Nanobody recognition of an ArnR1-like winged helix-turn-helix protein

The target is an ArnR1-like winged helix-turn-helix domain-containing protein from Candidatus Bathyarchaeota, possibly just one domain of it. Every structure and effect on binding here is a model's prediction, not a measurement.

Target sequence: MSFNRKRDRIQIIADILRTCRSPQTQTYIRRQTCISYAVLQTCIVQLLLRQWLEETEADCGQKKLAITPKGTVFLEKSLELQKLAGIKSTRDPKLLSDLRR

Starting nanobody: QVQLVESGGGLVQAGGSLRLSCAASGRGLSINASGWFRQAPGKEREFVAVVLWNNADTDYAHSVKGRFTISRDNAKNTVYLQMNSLKPEDTAVYYCAVLIKRRGRLSKIYWGQGTQVTVSS

Predicted starting complex, target first:
Amino acid sequence: MSFNRKRDRIQIIADILRTCRSPQTQTYIRRQTCISYAVLQTCIVQLLLRQWLEETEADCGQKKLAITPKGTVFLEKSLELQKLAGIKSTRDPKLLSDLRR
Amino acid sequence: QVQLVESGGGLVQAGGSLRLSCAASGRGLSINASGWFRQAPGKEREFVAVVLWNNADTDYAHSVKGRFTISRDNAKNTVYLQMNSLKPEDTAVYYCAVLIKRRGRLSKIYWGQGTQVTVSS
Repeated sequence: MSFNRKRDRIQIIADILRTCRSPQTQTYIRRQTCISYAVLQTCIVQLLLRQWLEETEADCGQKKLAITPKGTVFLEKSLELQKLAGIKSTRDPKLLSDLRR
Repeated sequence: QVQLVESGGGLVQAGGSLRLSCAASGRGLSINASGWFRQAPGKEREFVAVVLWNNADTDYAHSVKGRFTISRDNAKNTVYLQMNSLKPEDTAVYYCAVLIKRRGRLSKIYWGQGTQVTVSS
């Protein structure tokens, strides 16, 4: 591979949630996940509505984002499915397709 | 304060259609996203669909993709859910949700009271 491939939406969401296991600013999240501001904004609004992220107030009036218990359940299931795909298969395309649903 | 009024639920036979509406009202209303959730008896509330207010982007649960369409009317602060090809497993109480970002405050989600959708075989 000569360059990075784009992540699907589920992977991007998992990366954001993992970064937010402690409260983080949007700038930090964007830097750690390597996504555009526009992509991050779209994801944040959806994740807040789904109650997978919550806002907290930080020093100097900045808002930080943190994973919720509901978001943690999703993240842990996502990580477990990735682990099972790596353990059970030598590149099973059906299992990977199921994770992307 | 934001008030949500849901309508459009009811009893329908499998293969049928229903359209849900949820109208939001209140002073200084600044909707960022609206969505629908549902809860069947004995199950946790699950995501159905979301529409983003600024660019009209949508997303759907896999189980309803291709059958349900979420839309919004900015002038009326109303979100809709068109439900086609209904199945008995779509039977649930459907809840409207509205995310409002507030200047100087944390964002808040407002929930409707729910409307029953029953799909008979």

Residues are numbered sequentially along each chain, not by an antibody scheme. The starting nanobody lies across the target helix bearing Thr42, Val45, Leu48 and Leu49, covering it with Val50 and Leu52 of CDR2 and Leu99 and Ile109 of CDR3. Framework residues Phe37 and Phe47 meet target Arg50. On one flank, binder Asp59 forms a salt bridge with target Arg9; on the other, CDR3 hydrogen-bonds to target Glu55, in a strand, and Lys63, in a loop. Each trial is compared with the baseline, the best design so far.

Trial 1. A33M with S107K is predicted to weaken binding sharply. Ala33 in CDR1 only grazes target Val45 and Leu49, while Ser107 in CDR3 hydrogen-bonds to target Glu55 through backbone and side chain. The variant has no reliable pose. Methionine may crowd the helix, and lysine, despite its complementary charge, gives up serine's short hydroxyl.

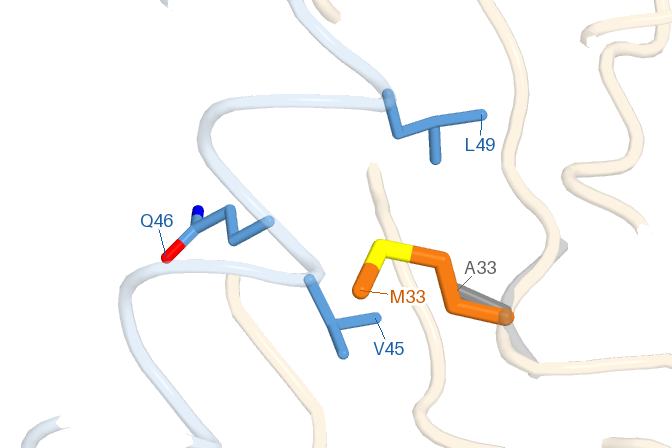
A33M near target Val45, Gln46 and Leu49, overlaid on the baseline pose, with the old side chain gray, the new one orange and target residues blue. Dashes in these pictures mark polar contacts in a single prediction; the text counts only contacts that most of the models share.

Trial 2. With A33V and L106N, computed binding goes down steeply. Leu106 in CDR3 rests against target Glu55 and Thr56, and asparagine would make that contact polar. Valine adds a rigid branch at position 33, beside the helix. The model cannot place this variant with confidence, so either could be responsible.

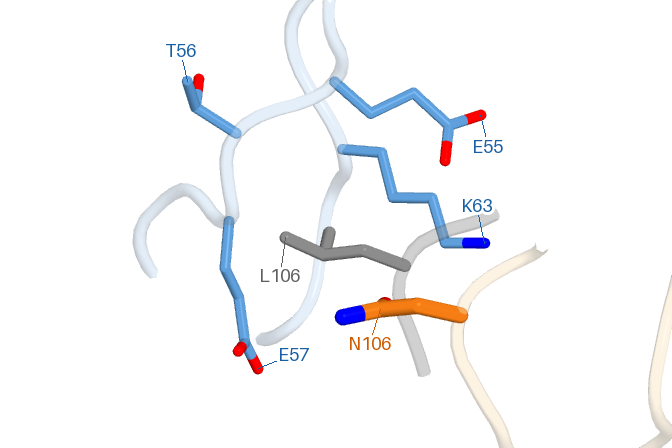
L106N, overlaid on the baseline pose, with target Glu55, Thr56, Glu57 and Lys63.

Trial 3. The CDR3 pair V98I and L99F is computed to be highly unfavorable. Val98 brushes target Leu49, and Leu99 sits against target Val45 and Leu48. Both replacements stay hydrophobic, yet no dependable pose emerges, suggesting that shape matters as well as greasiness.

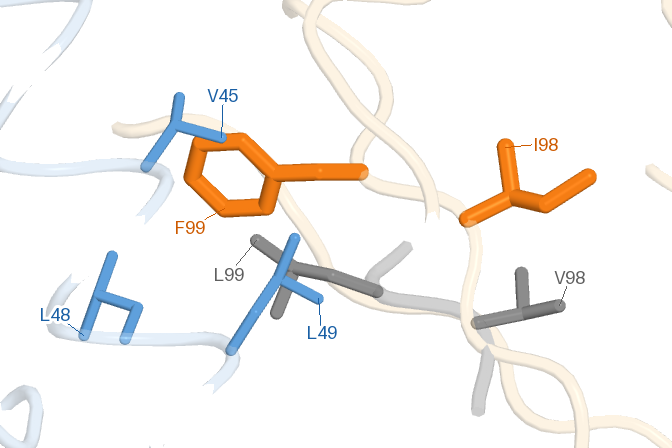
V98I and L99F with target Val45, Leu48 and Leu49.

Trial 4. Combining G35I and L106N is predicted to impair binding severely. Gly35 in CDR1 lies just within reach of target Leu49, where isoleucine may find no room. Asparagine again replaces the leucine against target Glu55 and Thr56, and the placement is again uncertain.

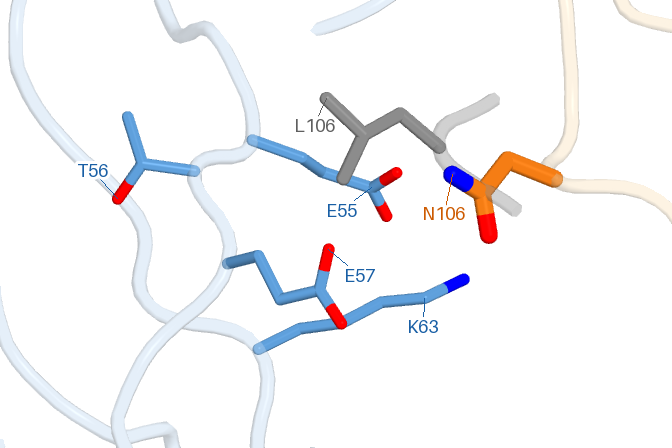
L106N, superposed on the baseline pose, beside target Glu55, Thr56 and Glu57.

Trial 5. A97I and L99M send computed binding far down. Ala97, at the base of CDR3, makes marginal contact with target Leu49. Isoleucine adds bulk there, while flexible methionine may fit target Val45 and Leu48 less snugly than leucine. No reliable pose is available to test either idea.

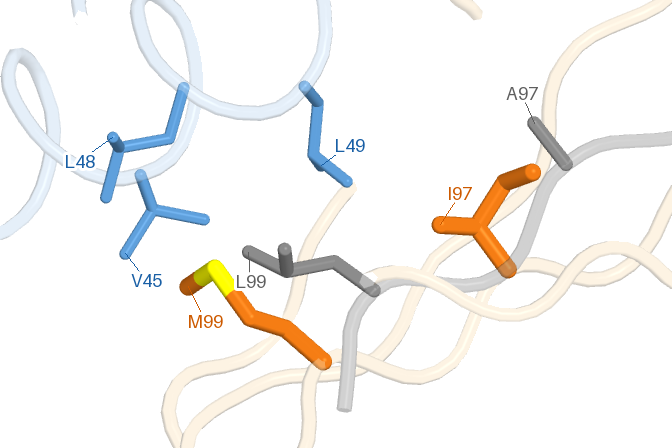
A97I and L99M with target Val45, Leu48 and Leu49.

Trial 6. A33M together with K101I is predicted to weaken binding greatly. The complex is again poorly defined. Lys101 in CDR3 has no steady target contact to lose, so suspicion falls on methionine beside target Val45 and Leu49, although isoleucine could also disturb the loop.

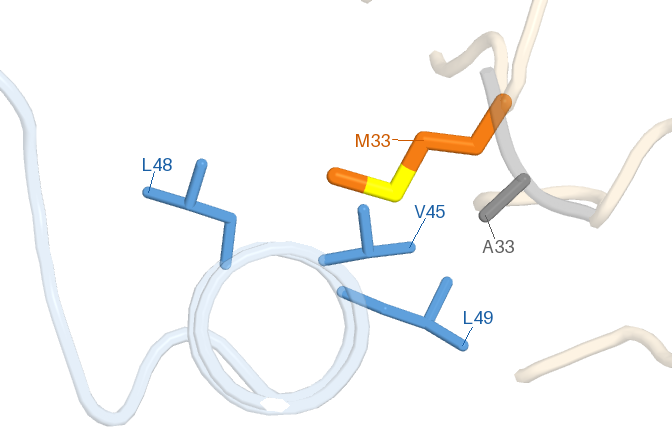
A33M with target Val45, Leu48 and Leu49.

Trial 7. K101R with L106V is predicted to strengthen binding. Arg101, like the lysine, makes no lasting contact. Val106 lies against target Glu55 and Glu57, where leucine met Glu55 and Thr56; its compact, branched side chain may suit the strand's edge. In CDR2, Val50 trades target Gln46 for Val45, and Leu52 gains target Gln41. Both mutations enter the baseline, their contributions unseparated.

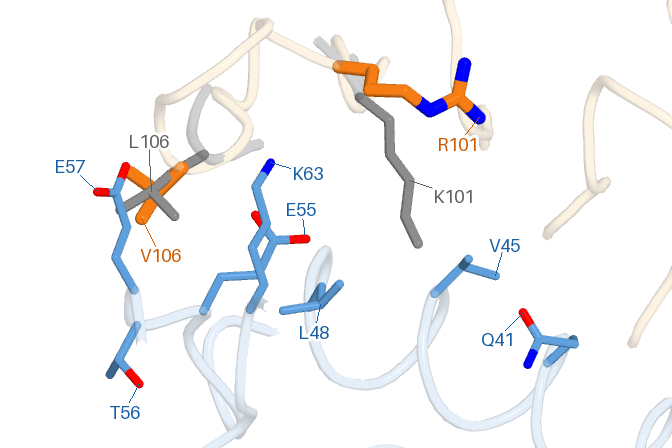
K101R and L106V with target Glu55, Thr56, Glu57 and Lys63.

Trial 8. D57A plus S107F is computed to be unfavorable. In CDR2, alanine loses the light contact of Asp57 with target Ala38 and Thr42. Phe107 keeps the backbone hydrogen bond to target Glu55 and reaches target Leu48, but lacks serine's hydroxyl bond. That loss may outweigh both the added packing and a new salt bridge from binder Arg101 to Glu55.

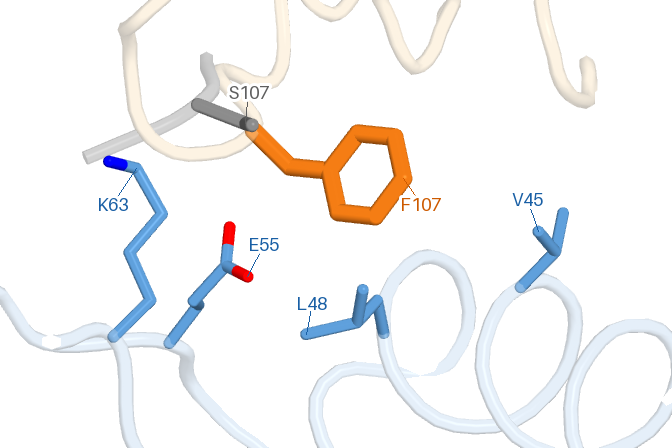
S107F with target Val45, Leu48, Glu55 and Lys63.

Trial 9. Computed binding goes down with A97N and G104T. Asn97 presses more closely on target Leu49 than alanine does, putting a polar amide against a hydrocarbon, probably a poor match. Thr104 in CDR3 skims target Gly61 and Lys63 as well as the Glu57 that glycine brushes. Binder Arg101 pairs with target Glu55 but also approaches the like charge of Lys63.

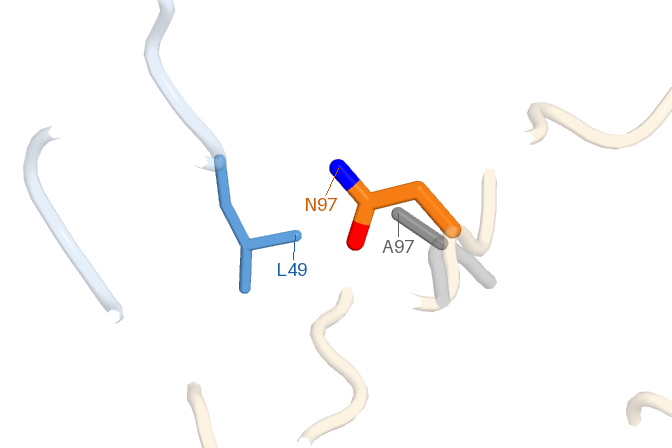
A97N with target Leu49.

Trial 10. V106D and I109W, both in CDR3, are predicted to impair binding heavily. Val106 lies against target Glu55 and Glu57, which would be expected to repel aspartate. Tryptophan may be too large for the place Ile109 holds against target Leu49. The model settles on no convincing arrangement.

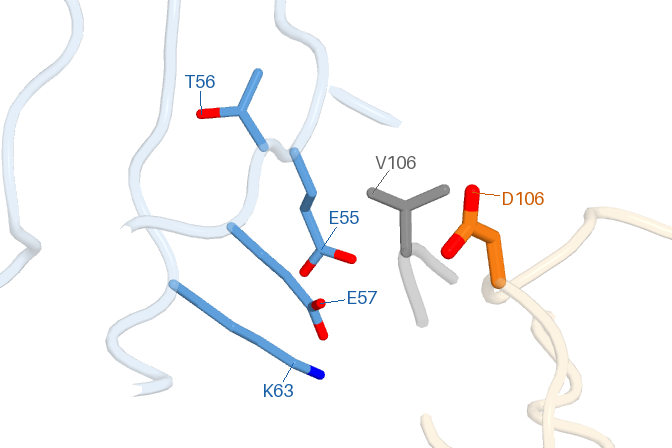
V106D with target Glu55, Thr56, Glu57 and Lys63.

Trial 11. V50I with V106G is predicted to weaken binding. The pose shifts: Ile50 meets target Gln46 and Leu49 instead of Val45, and Gly106 retains only faint contact with target Glu55 and Lys63. Binder Ala33, Phe47 and Leu52 lose their hold on target Val45, Gln46 and Gln41, respectively. A new salt bridge from binder Asp59 to target Arg50 apparently does not compensate.

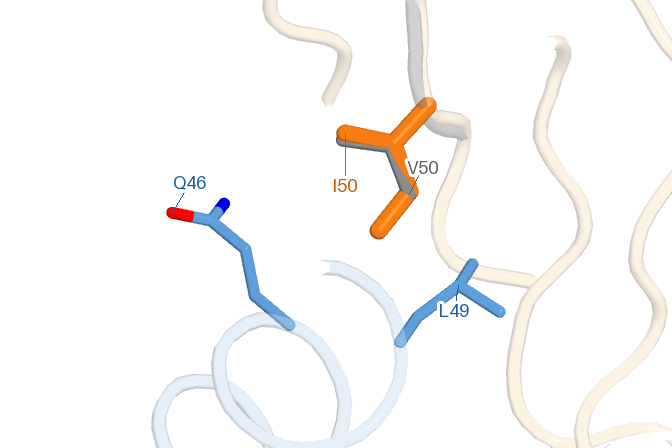
V50I with target Gln46 and Leu49, the old binder overlaid on the new pose.

Trial 12. With D59T and R102E, computed binding falls a long way. Asp59 in CDR2 pairs with target Arg9 and touches Thr42; neutral threonine cannot keep the salt bridge. Arg102 in CDR3 only grazes target Lys63, but reversing its charge may be unwelcome on a loop facing two glutamates. The resulting pose is unreliable.

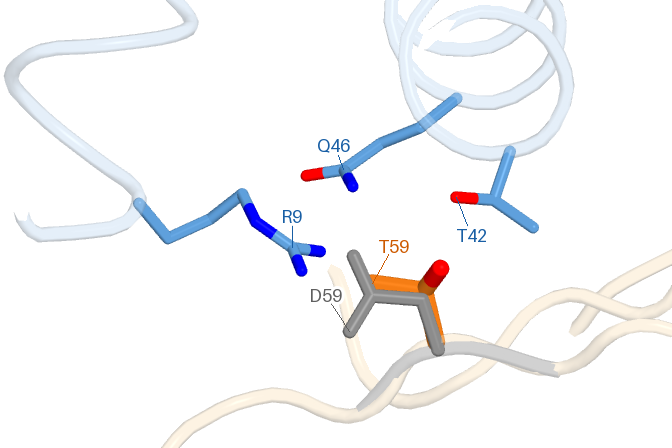
D59T, overlaid on the baseline pose, with target Arg9, Thr42 and Gln46.

Trial 13. L99V and R105Y are computed to be strongly unfavorable. Valine may be too short to reach target Leu48 as Leu99 does. Arg105 in CDR3 makes backbone hydrogen bonds with target Glu57 and Lys63, which tyrosine could in principle keep. Without a trustworthy pose, the cause remains open.

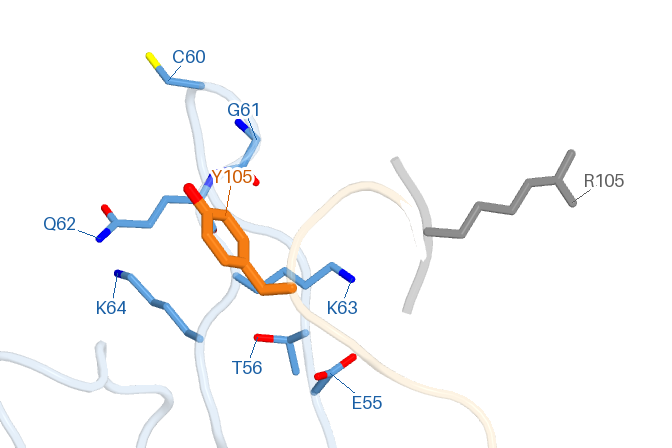
R105Y, overlaid on the baseline pose, with target Glu55, Thr56 and Cys60 through Lys64.

Trial 14. L52V with D57H is predicted to improve binding. In CDR2, Val52 keeps leucine's contacts with target Gln41, Thr42 and Val45 using a smaller side chain. His57 settles against target Ala38, which aspartate only brushed. A ring plausibly covers that methyl group better than a carboxylate, though neither mutation is tested alone. Both are carried forward.

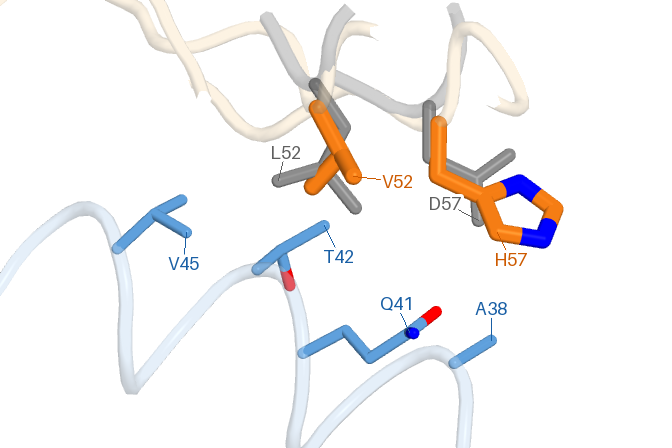
L52V and D57H with target Ala38, Gln41, Thr42 and Val45.

Trial 15. N32I and K108R bring a large drop in computed binding. Asn32 in CDR1 lightly touches target Val45, whereas isoleucine makes no steady contact. Position 108 in CDR3 has none with either residue, and binder Arg101 gains a salt bridge to target Glu55. These small changes do not explain so large a loss.

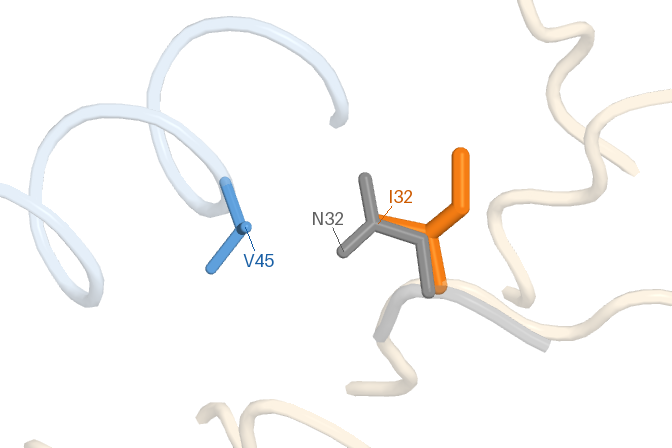
N32I with target Val45.

Trial 16. With N32Y and S34A in CDR1, computed binding goes up. Tyr32 lays its ring against target Val45 and hydrogen-bonds to target Gln26, on another helix, which asparagine does not reach. Ala34, like serine, just grazes target Leu49. The new contacts point to tyrosine, although alanine may contribute. Both join the baseline.

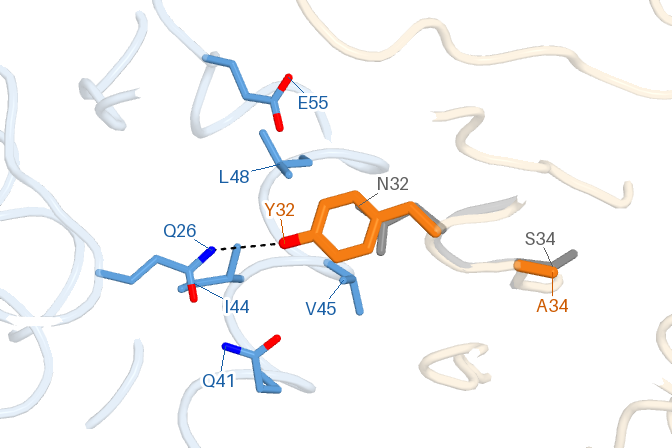
N32Y and S34A with target Gln26, Gln41, Val45 and Leu48.

Trial 17. Y32E with L99F is predicted to impair binding markedly. Glu32 loses tyrosine's contacts with target Gln26 and Val45 and brings its negative charge near target Glu55, a likely repulsion. Phe99 still meets target Leu48, as leucine does, but may carry a cost of its own.

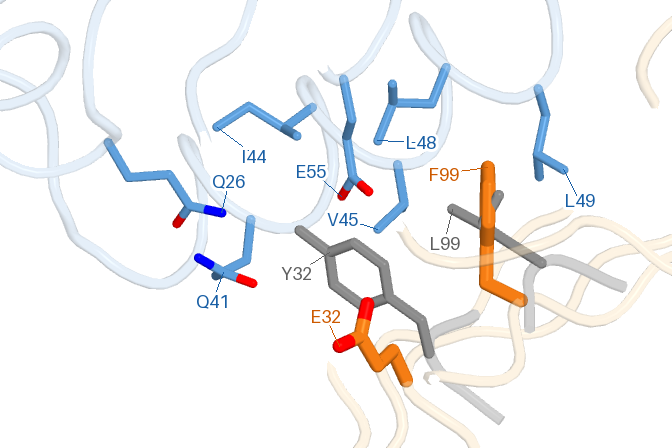
Y32E and L99F with target Gln26, Val45, Leu48 and Glu55.

Trial 18. L99F paired with G104I is computed to be very unfavorable. Phe99 keeps the contact with target Leu48. Ile104, replacing a glycine that skims target Glu57, forms a main-chain hydrogen bond with target Ala58, and binder Arg102 gains a backbone bond to target Lys63. The contacts do not account for the result; strain from the ring or the lost glycine is possible.

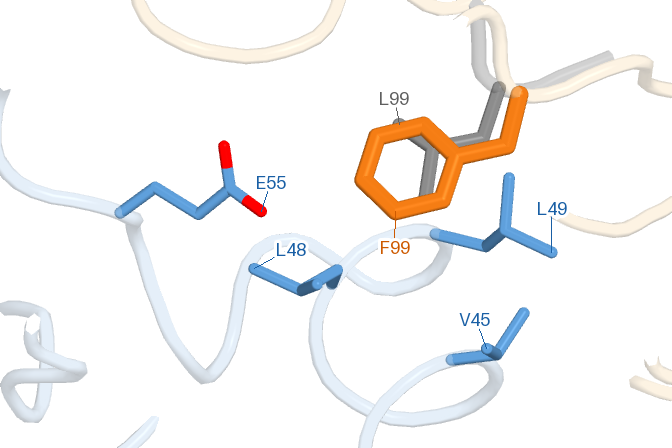
L99F with target Val45, Leu48, Leu49 and Glu55.

Trial 19. A33W and I109G are predicted to weaken binding drastically. Ala33 now sits directly against target Val45, probably leaving no space for tryptophan. Glycine removes the side chain with which Ile109 covers target Leu49 and Gln51. No well-defined complex results.

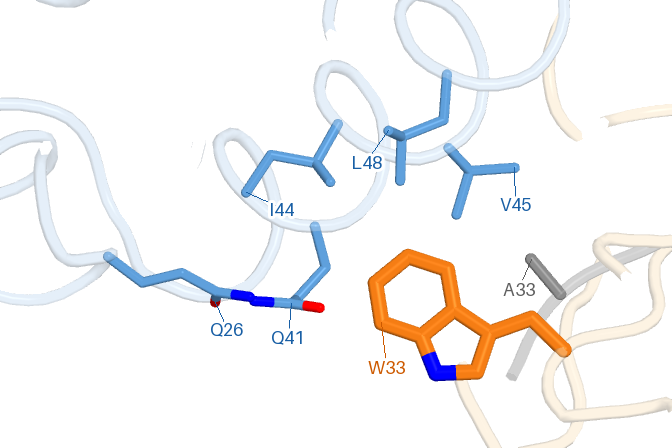
A33W with target Gln26, Gln41, Ile44, Val45 and Leu48.

The best design is the baseline from trial 16, carrying N32Y, S34A, L52V, D57H, K101R and L106V. Its interface is modelled with confidence, and its predicted binding is far stronger than that of the starting nanobody.

Final nanobody: QVQLVESGGGLVQAGGSLRLSCAASGRGLSIYAAGWFRQAPGKEREFVAVVVWNNAHTDYAHSVKGRFTISRDNAKNTVYLQMNSLKPEDTAVYYCAVLIRRRGRVSKIYWGQGTQVTVSS

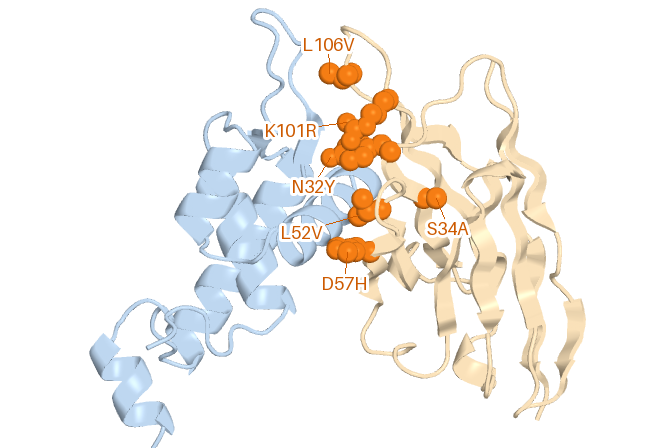
The final complex, with the target pale blue, the binder pale orange and side chains that differ from the start as orange spheres.

The predictions favor close-fitting, mostly modest side chains over the target's Val45, Leu48 and Leu49: binder Ala33, Val50, Val52, Leu99 and Ile109, with framework Phe37 and Phe47 covering the helix end at target Arg50. Rings suit the margins, where binder Tyr32 spans target Val45 and Gln26 and binder His57 covers target Ala38. On the flanks, the favored design keeps an acid at position 59 for target Arg9, a compact hydrophobe at 106 and a small hydroxyl at 107 beside target Glu55, and a backbone hydrogen bond from 105 to target Lys63.

The predictions argue against added bulk at binder positions 33, 35 and 97, replacing Leu99 or Ile109, polar residues or glycine at 106, and acids near target Glu55 and Glu57. Because every mutation comes paired with another, these preferences are inferences. Extra contacts alone are a poor guide: several variants gain a salt bridge or hydrogen bond and are still predicted to bind more weakly.